# Designing a minibinder against a DUF2200 protein

This site on a DUF2200 domain-containing protein from Candidatus Cryptobacteroides sp. mixes nonpolar side chains with lysines, arginines and aspartates, spread over helices and loops. A binder has to cover the oily surface while accommodating the charges around it. Ours is a 66-residue minibinder that presents two helices to the site.

Target sequence: MAVNIFEMAFAKVYPCLIAKAERKGRTRDEVLLVTSWMTGYSPEQLEEMLLSDATYGQFLSGAPAMNPARLDVRGKVCGVQVETIEDPMMRDLRTLDKLVDELAKGWTIEKITGKRI

Starting binder: QPEELSEEEEELFEARVEYIVWQFEESGPNDPDLREEIRDFMEELKQYGGPVARRAIEELERLLAQ

Computed backbone of the complex, before any changes:
């Protein structure tokens, strides 16, 4: 039975993203930084949310200031071309997945956050 | 000598398996980056004993067999 990803706890999904980056030598703070860039949550707000019962869907829908530049994020993550996703919340989920994938592949923060062409 | 997982660690590992299963269903079986992530997680899990780690390894093996 497939799990609805948006109903999973943020406190359970987000550590998976952090672990992916850390296995490749990046830091928790870098994951928080790219997340903050995308969503407008401060790192402190993200840490508080990790201690809460918020769902991953609530994390995405509650973002205080989604960055319009996140829509320039393109490419594959887990076989999916991010820019082709029609559902806005699923696209945002995969955009964050893509940012973390870029960290894991060694991209600089500057390249990840919109200095790309 | 396998290490024991705490209950909190078991919950996090179970959630990580659920997340990977979701990703695998979305991407299909042939994404090389996801397959590498699965193998890396399996190697991490092999350092632990107990039924949660064993079941997680078995589930991940089933994914990789596809």
């Amino acid at each position: 039975m497939a799990v609805n990803i948006f109903e999973m706890a943020f406190a359970k999904v987000y550590p998976c993203l952090i672990a992916k980056a850390e296995r490749k030598g990046r830091t928790r703070d870098e994951v928080l930084l790219v997340t903050s860039w995308m969503t407008g949550y401060s790192p402190e707000q993200l840490e508080e949310m990790l201690l809460s019962d918020a769902t991953y869907g609530q994390f995405l829908s509650g973002a205080p200031a989604m960055n319009p530049a996140r829509l320039d994020v393109r490419g594959k993550v887990c076989g999916v071309q991010v820019e082709t996703i029609e559902d806005p919340m699923m696209r945002d989920l995969r955009t964050l997945d893509k940012l973390v994938d870029e960290l894991a592949k060694g991209w600089t923060i500057e390249k990840i956050t919109g200095k790309r062409i | 000598q396998p290490e024991e997982l705490s209950e909190e660690e078991e919950e996090l590992f179970e959630a990580r398996v659920e997340y990977i299963v979701w990703q695998f269903e979305e991407s299909g079986p042939n994404d090389p980056d996801l397959r590498e992530e699965i193998r890396d997680f399996m190697e991490e899990l092999k350092q632990y004993g107990g039924p949660v780690a064993r079941r997680a390894i078995e589930e991940l093996e089933r994914l990789l067999a596809q």

All structures and outcomes here are computed predictions, unconfirmed by experiment. Each round makes substitutions in the binder and compares the variant with the working design, the best one so far.

## Round 1

Does changing Tyr19 to Val and Asp40 to Arg impair predicted binding?

Result: Yes, it does. Tyr19, on helix 1, packs against target Ile5, Val13, Cys16 and Leu17 and hydrogen-bonds to Asp97. Asp40, on helix 2, forms a salt bridge with target Lys24. The variant has no reliable placement. Lost ring packing and charge repulsion are both plausible causes.

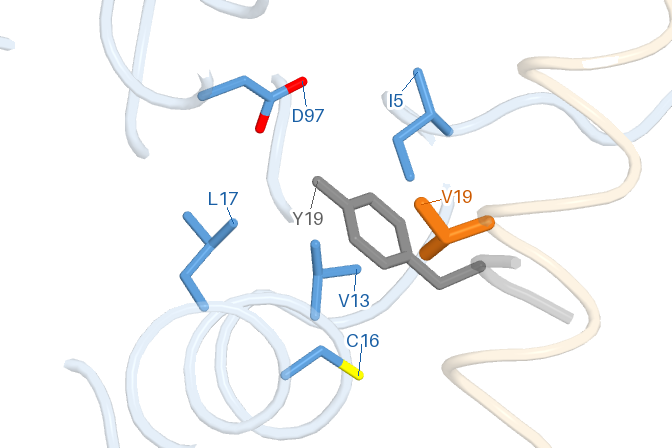
Tyr19 to Val near target Ile5, Val13, Cys16, Leu17 and Asp97, with the old side chain gray, the new one orange and target residues blue. The close-ups each come from a single predicted structure, whose polar contacts are dashed; only those that persist from model to model count as bonds in the text.

## Round 2

Is Ala15 to Arg with Asp40 to Asn a predicted gain, loss or neutral change?

Result: A large loss. Ala15, on helix 1, rests against target Lys12, where arginine would add bulk and like charge. Asparagine cannot keep Asp40's salt bridge. With the variant's position uncertain, either could be responsible.

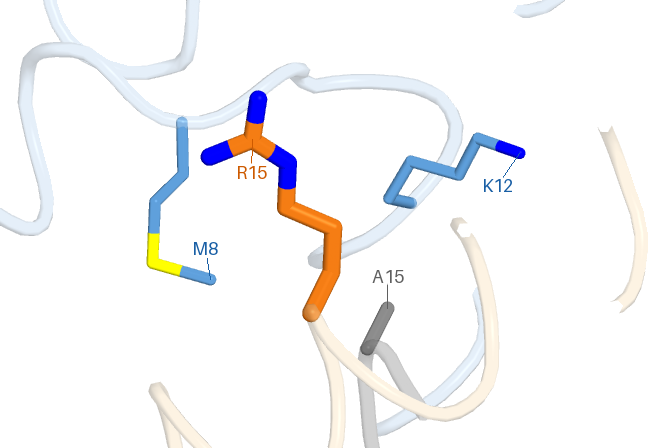
Ala15 to Arg near target Met8 and Lys12.

## Round 3

With Tyr19 to Arg alone, is predicted binding stronger or weaker?

Result: Weaker, and no dependable complex emerges. Arginine could in principle pair with target Asp97, but it probably cannot replace the ring's packing on the nonpolar patch.

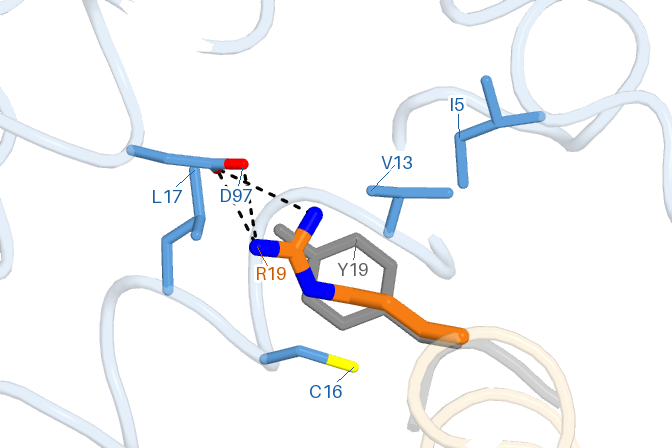
Tyr19 to Arg near target Ile5, Val13, Cys16, Leu17 and Asp97.

## Round 4

Would Asp33 to Phe be expected to raise or lower binding?

Result: Lower it, most likely. Asp33, on helix 2, forms a salt bridge with target Lys105 despite lying near the like-charged Asp101. The variant cannot be placed reliably, which suggests this charged spot suits a carboxylate better than an oily ring.

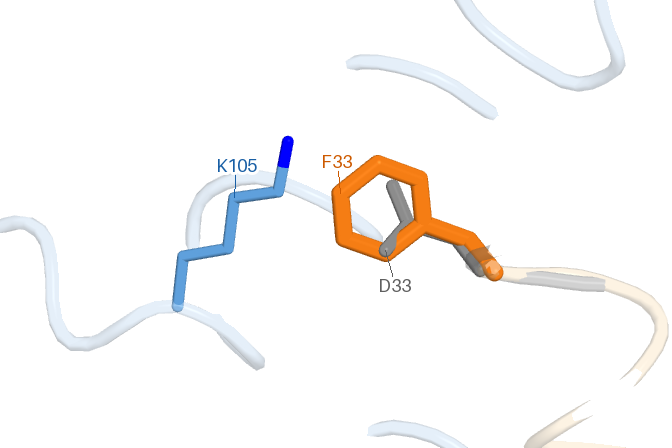
Asp33 to Phe near target Lys105.

## Round 5

Does Glu26 to Tyr impair modelled binding?

Result: No; it stays about the same. Glu26, on helix 1, only grazes target Arg94. Tyrosine packs on target Val80 and Met90, and binder Ser27 gains a hydrogen bond to the backbone of target Cys78. The added contacts bring no clear benefit, and Glu26 stays.

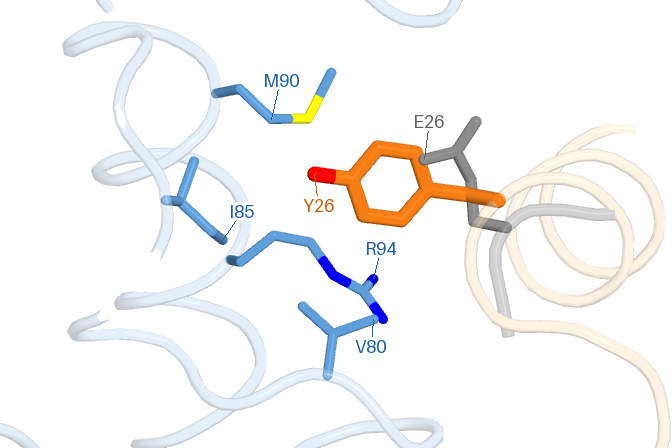
Glu26 to Tyr near target Val80, Ile85, Met90 and Arg94.

## Round 6

How should Gln23 to Asn be labelled for predicted binding: gain, loss or neutral?

Result: Gain. Both side chains pack from helix 1 against target Cys78, but asparagine also hydrogen-bonds to target Arg94. Being one carbon shorter apparently positions the amide better. Asn23 enters the working design.

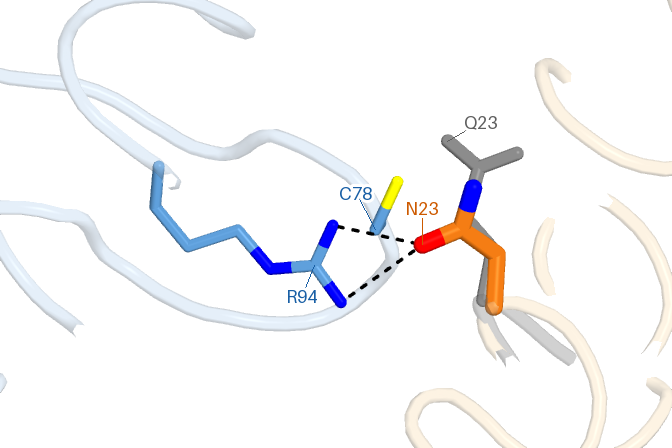
Gln23 to Asn near target Cys78 and Arg94.

## Round 7

Which word fits predicted binding after Asn23 to Ser, stronger or weaker?

Result: Weaker. Serine still touches target Cys78 but loses the hydrogen bond to Arg94, and binder Trp22 loses contact with target Val3. Since glutamine also lacks that bond, asparagine seems to have the appropriate reach.

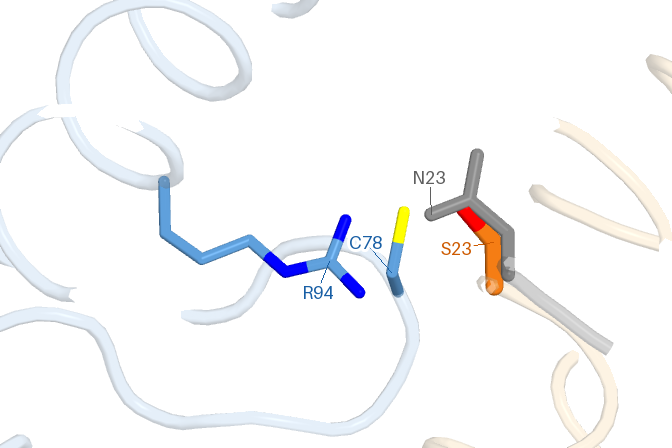
Asn23 to Ser near target Cys78 and Arg94.

## Round 8

Should Leu12 to Phe with Tyr19 to Arg raise or lower expected binding?

Result: Lower it greatly. Leu12, on helix 1, packs on target Pro15, and Tyr19 covers the nonpolar patch. The variant has no trustworthy placement. Arg19 was already unfavorable alone, so the effect of Phe12 remains unclear.

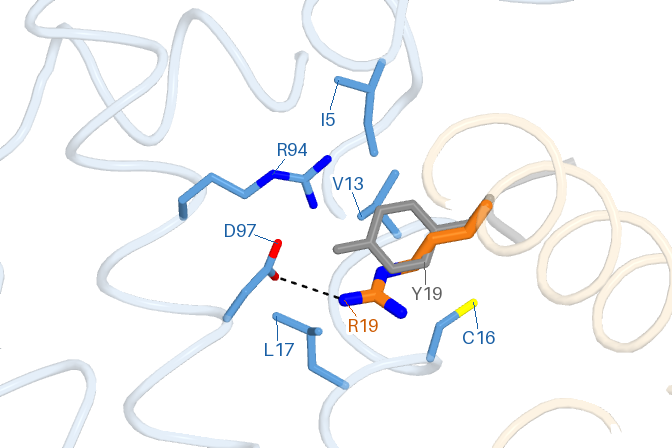
Tyr19 to Arg near target Ile5, Val13, Cys16, Leu17, Arg94 and Asp97.

## Round 9

Is predicted binding impaired by Ser27 to Thr?

Result: Yes. Both residues pack from helix 1 on target Cys78, but with threonine, binder Asn23 loses its own packing there. The extra methyl group may disturb a close fit against this target loop.

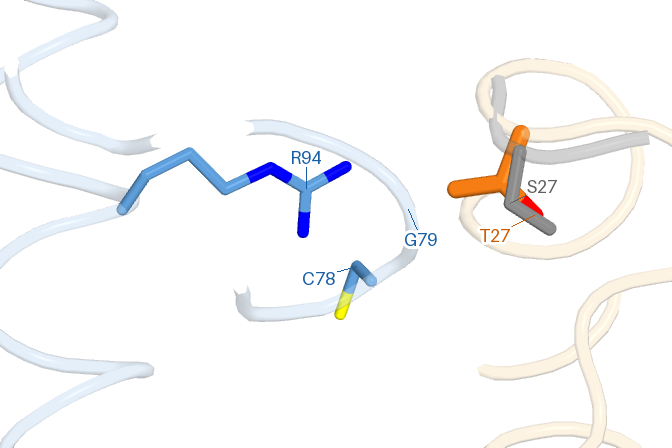
Ser27 to Thr near target Cys78, Gly79 and Arg94.

## Round 10

Is Glu26 to Gly a gain, a loss or neutral for computed binding?

Result: Neutral. A faint touch on target Arg94 gives way to an equally faint one on Cys78. With tyrosine also neutral, this side chain appears to contribute little. The working design keeps Glu26.

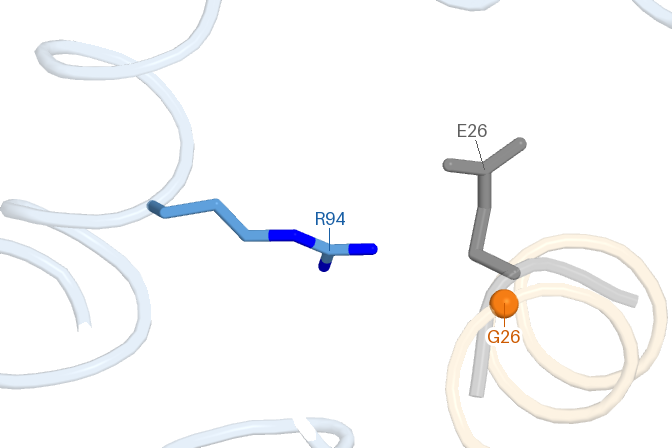
Glu26 to Gly near target Arg94.

## Round 11

Do Leu12 to Ile and Glu18 to Lys make predicted binding stronger or weaker?

Result: Neither; about equal. Ile12 keeps the packing on target Pro15, and Lys18, also on helix 1, keeps that on target Met8. Charge may matter little at position 18. Neither substitution is retained.

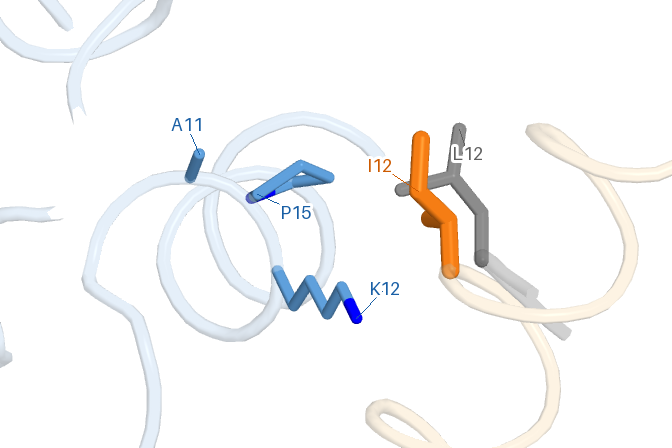
Leu12 to Ile near target Ala11, Lys12 and Pro15.

## Round 12

Relative to the working design, would Arg39 to Ala with Asp40 to Tyr be expected to raise or lower binding?

Result: Raise it, most likely. Position 39, on helix 2, has no steady target contact before or after. Tyr40 gives up aspartate's salt bridge to target Lys24 and backbone hydrogen bond to target Arg23, but still packs on Arg23, with which binder Glu36 gains a salt bridge. Aromatic rings often lie well against arginine, though neither substitution is tested alone. Both are carried forward.

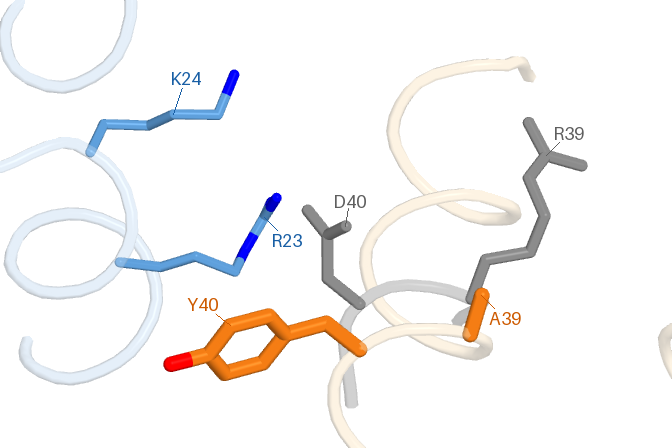
Asp40 to Tyr and Arg39 to Ala near target Arg23 and Lys24.

## Round 13

Does Glu26 to Thr with Glu37 to Arg impair predicted binding?

Result: Yes, severely. Glu26 only brushes the target, whereas Glu37, on helix 2, forms a salt bridge with target Lys20. No reliable complex is modelled. Given the earlier tolerance at position 26, the charge reversal is the likelier cause.

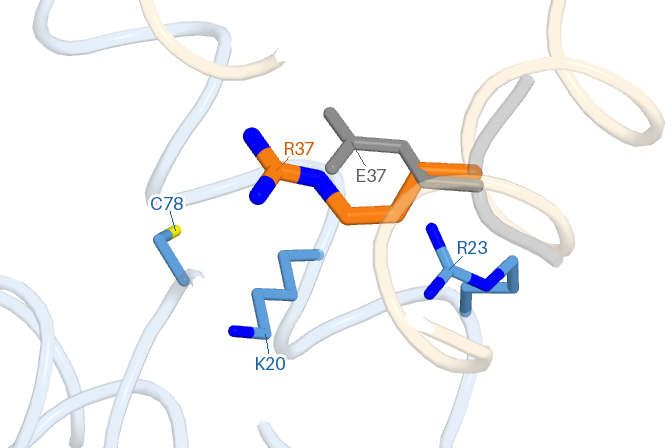
Glu37 to Arg near target Lys20, Arg23 and Cys78.

## Round 14

Gain, loss or neutral: what is predicted for Ala15 to Leu with Glu37 to Tyr?

Result: A large loss, with the binder's position left uncertain. Leucine may be too bulky where Ala15 meets target Lys12, and tyrosine cannot form Glu37's salt bridge with target Lys20. Their effects cannot be separated.

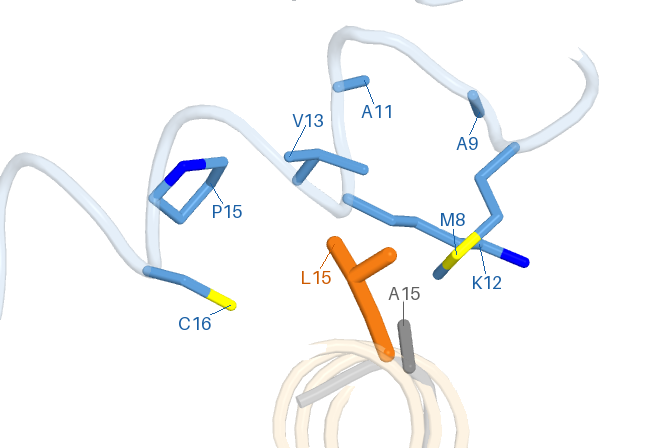
Ala15 to Leu, laid onto the earlier design's pose, near target Met8, Lys12, Val13 and Cys16.

## Round 15

Is modelled binding stronger or weaker after Glu11 to Lys?

Result: Weaker. Glu11, on helix 1, forms a salt bridge with target Lys12, which the new lysine hardly reaches. Binder Asn23 also loses its packing on target Cys78. Swapping attraction for repulsion is the probable explanation.

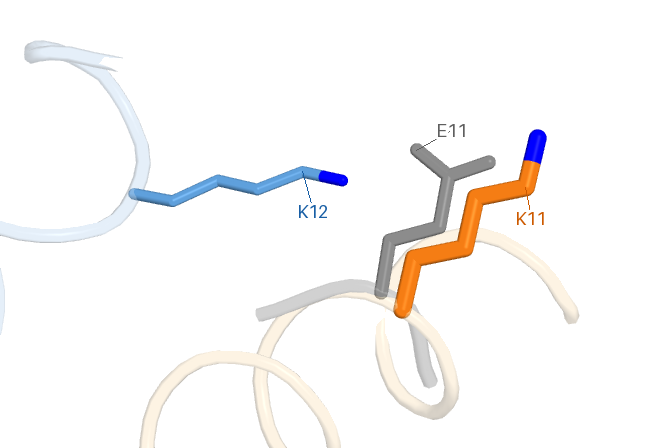
Glu11 to Lys near target Lys12.

## Round 16

Would Glu18 to Met with Glu36 to Phe raise or lower expected binding?

Result: Lower it, most likely. Met18 preserves the contact with target Met8. Phe36, on helix 2, still packs on target Arg23 but forfeits glutamate's salt bridges to Arg23 and Lys24, making it the stronger suspect.

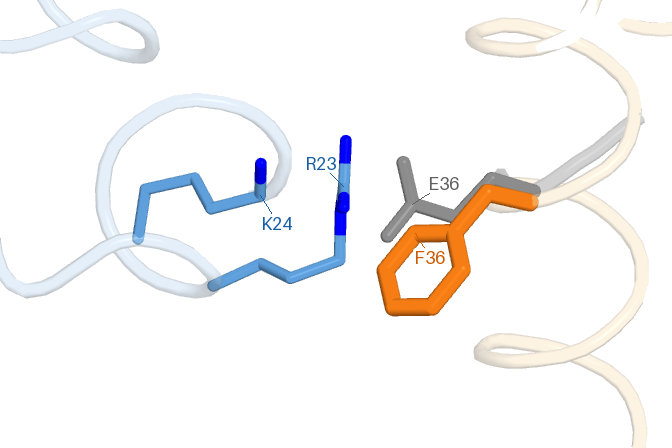
Glu36 to Phe near target Arg23 and Lys24.

## Round 17

Does combining Glu11 to Lys with Ala15 to Ser impair predicted binding?

Result: Yes, greatly. The salt bridge to target Lys12 disappears again, although Ser15 still packs there. Binder Tyr19 loses its contact with target Leu17 and its hydrogen bond to Asp97, and Asn23 slips off target Cys78. The drop exceeds that for Lys11 alone, suggesting that serine adds a cost.

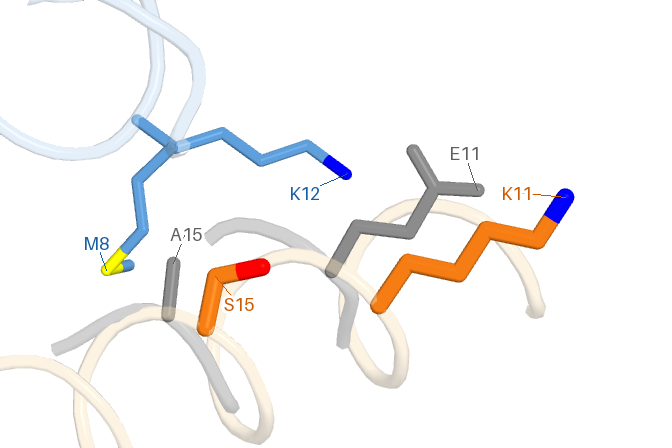
Ala15 to Ser and Glu11 to Lys near target Met8 and Lys12.

## Round 18

Is Phe13 to Val with Glu18 to Ile a gain, a loss or neutral for predicted binding?

Result: A large gain. Position 13, on helix 1, makes no steady target contact in either form. Ile18 keeps the packing on target Met8 and adds target Val3. A branched hydrocarbon plausibly suits these nonpolar loop residues, but Val13 could contribute indirectly. Both are kept.

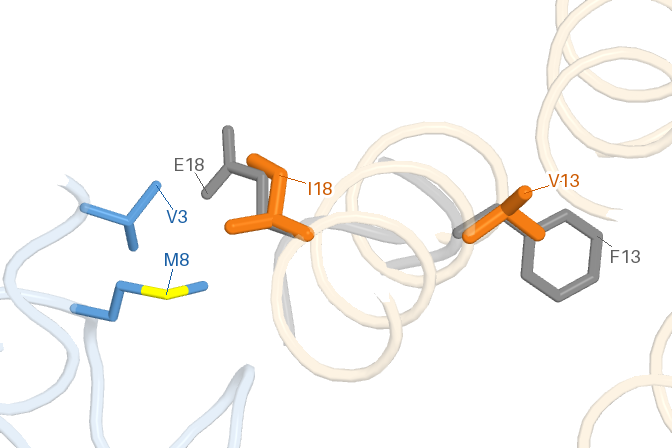
Glu18 to Ile and Phe13 to Val near target Val3 and Met8.

## The final design

The best design overall comes from round 18. It carries Phe13 to Val, Glu18 to Ile, Gln23 to Asn, Arg39 to Ala and Asp40 to Tyr. Its interface is modelled with confidence, and it is predicted to bind far better than the start.

Final binder: QPEELSEEEEELVEARVIYIVWNFEESGPNDPDLREEIAYFMEELKQYGGPVARRAIEELERLLAQ

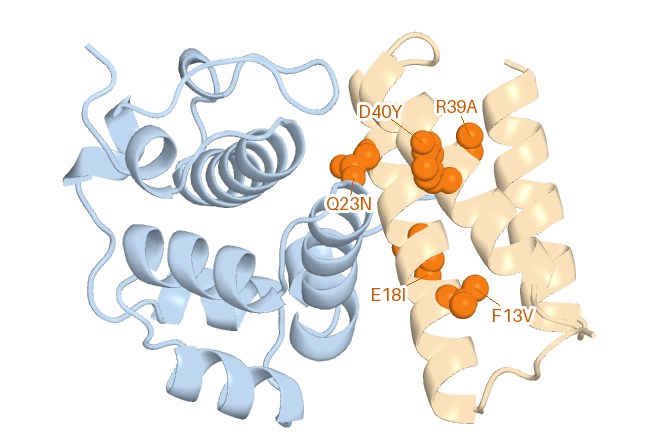
The final complex, with the target pale blue, the binder pale orange and side chains that differ from the start as orange spheres.

## What this target wants

The predictions favor a nonpolar center on binder helix 1. Tyr19 covers the patch around target Val13 and bonds to Asp97. Trp22, never substituted, packs on target Ile5, Met90, Leu93 and Arg94, while Ile18 reaches target Val3 and Met8. Compact side chains suit the neighboring positions: Ala15 against target Lys12, Asn23 bonding to target Arg94, and Ser27 beside target Cys78.

Around that center, the predictions favor acids facing the target's positive charges: binder Glu11 with Lys12, Asp33 with Lys105, and Glu36 with Arg23 and Lys24. Glu37 also looks worth keeping, although its salt bridge to target Lys20 is absent from the final model. Position 40 is an exception, accepting tyrosine against target Arg23 when paired with Ala39.

The predictions argue against removing the ring at 19, enlarging 15 or 27, and replacing those favored acids with basic or aromatic residues. The evidence for positions 15, 36 and 37 comes only from paired substitutions. Extra contact alone need not help, as tyrosine at position 26 shows.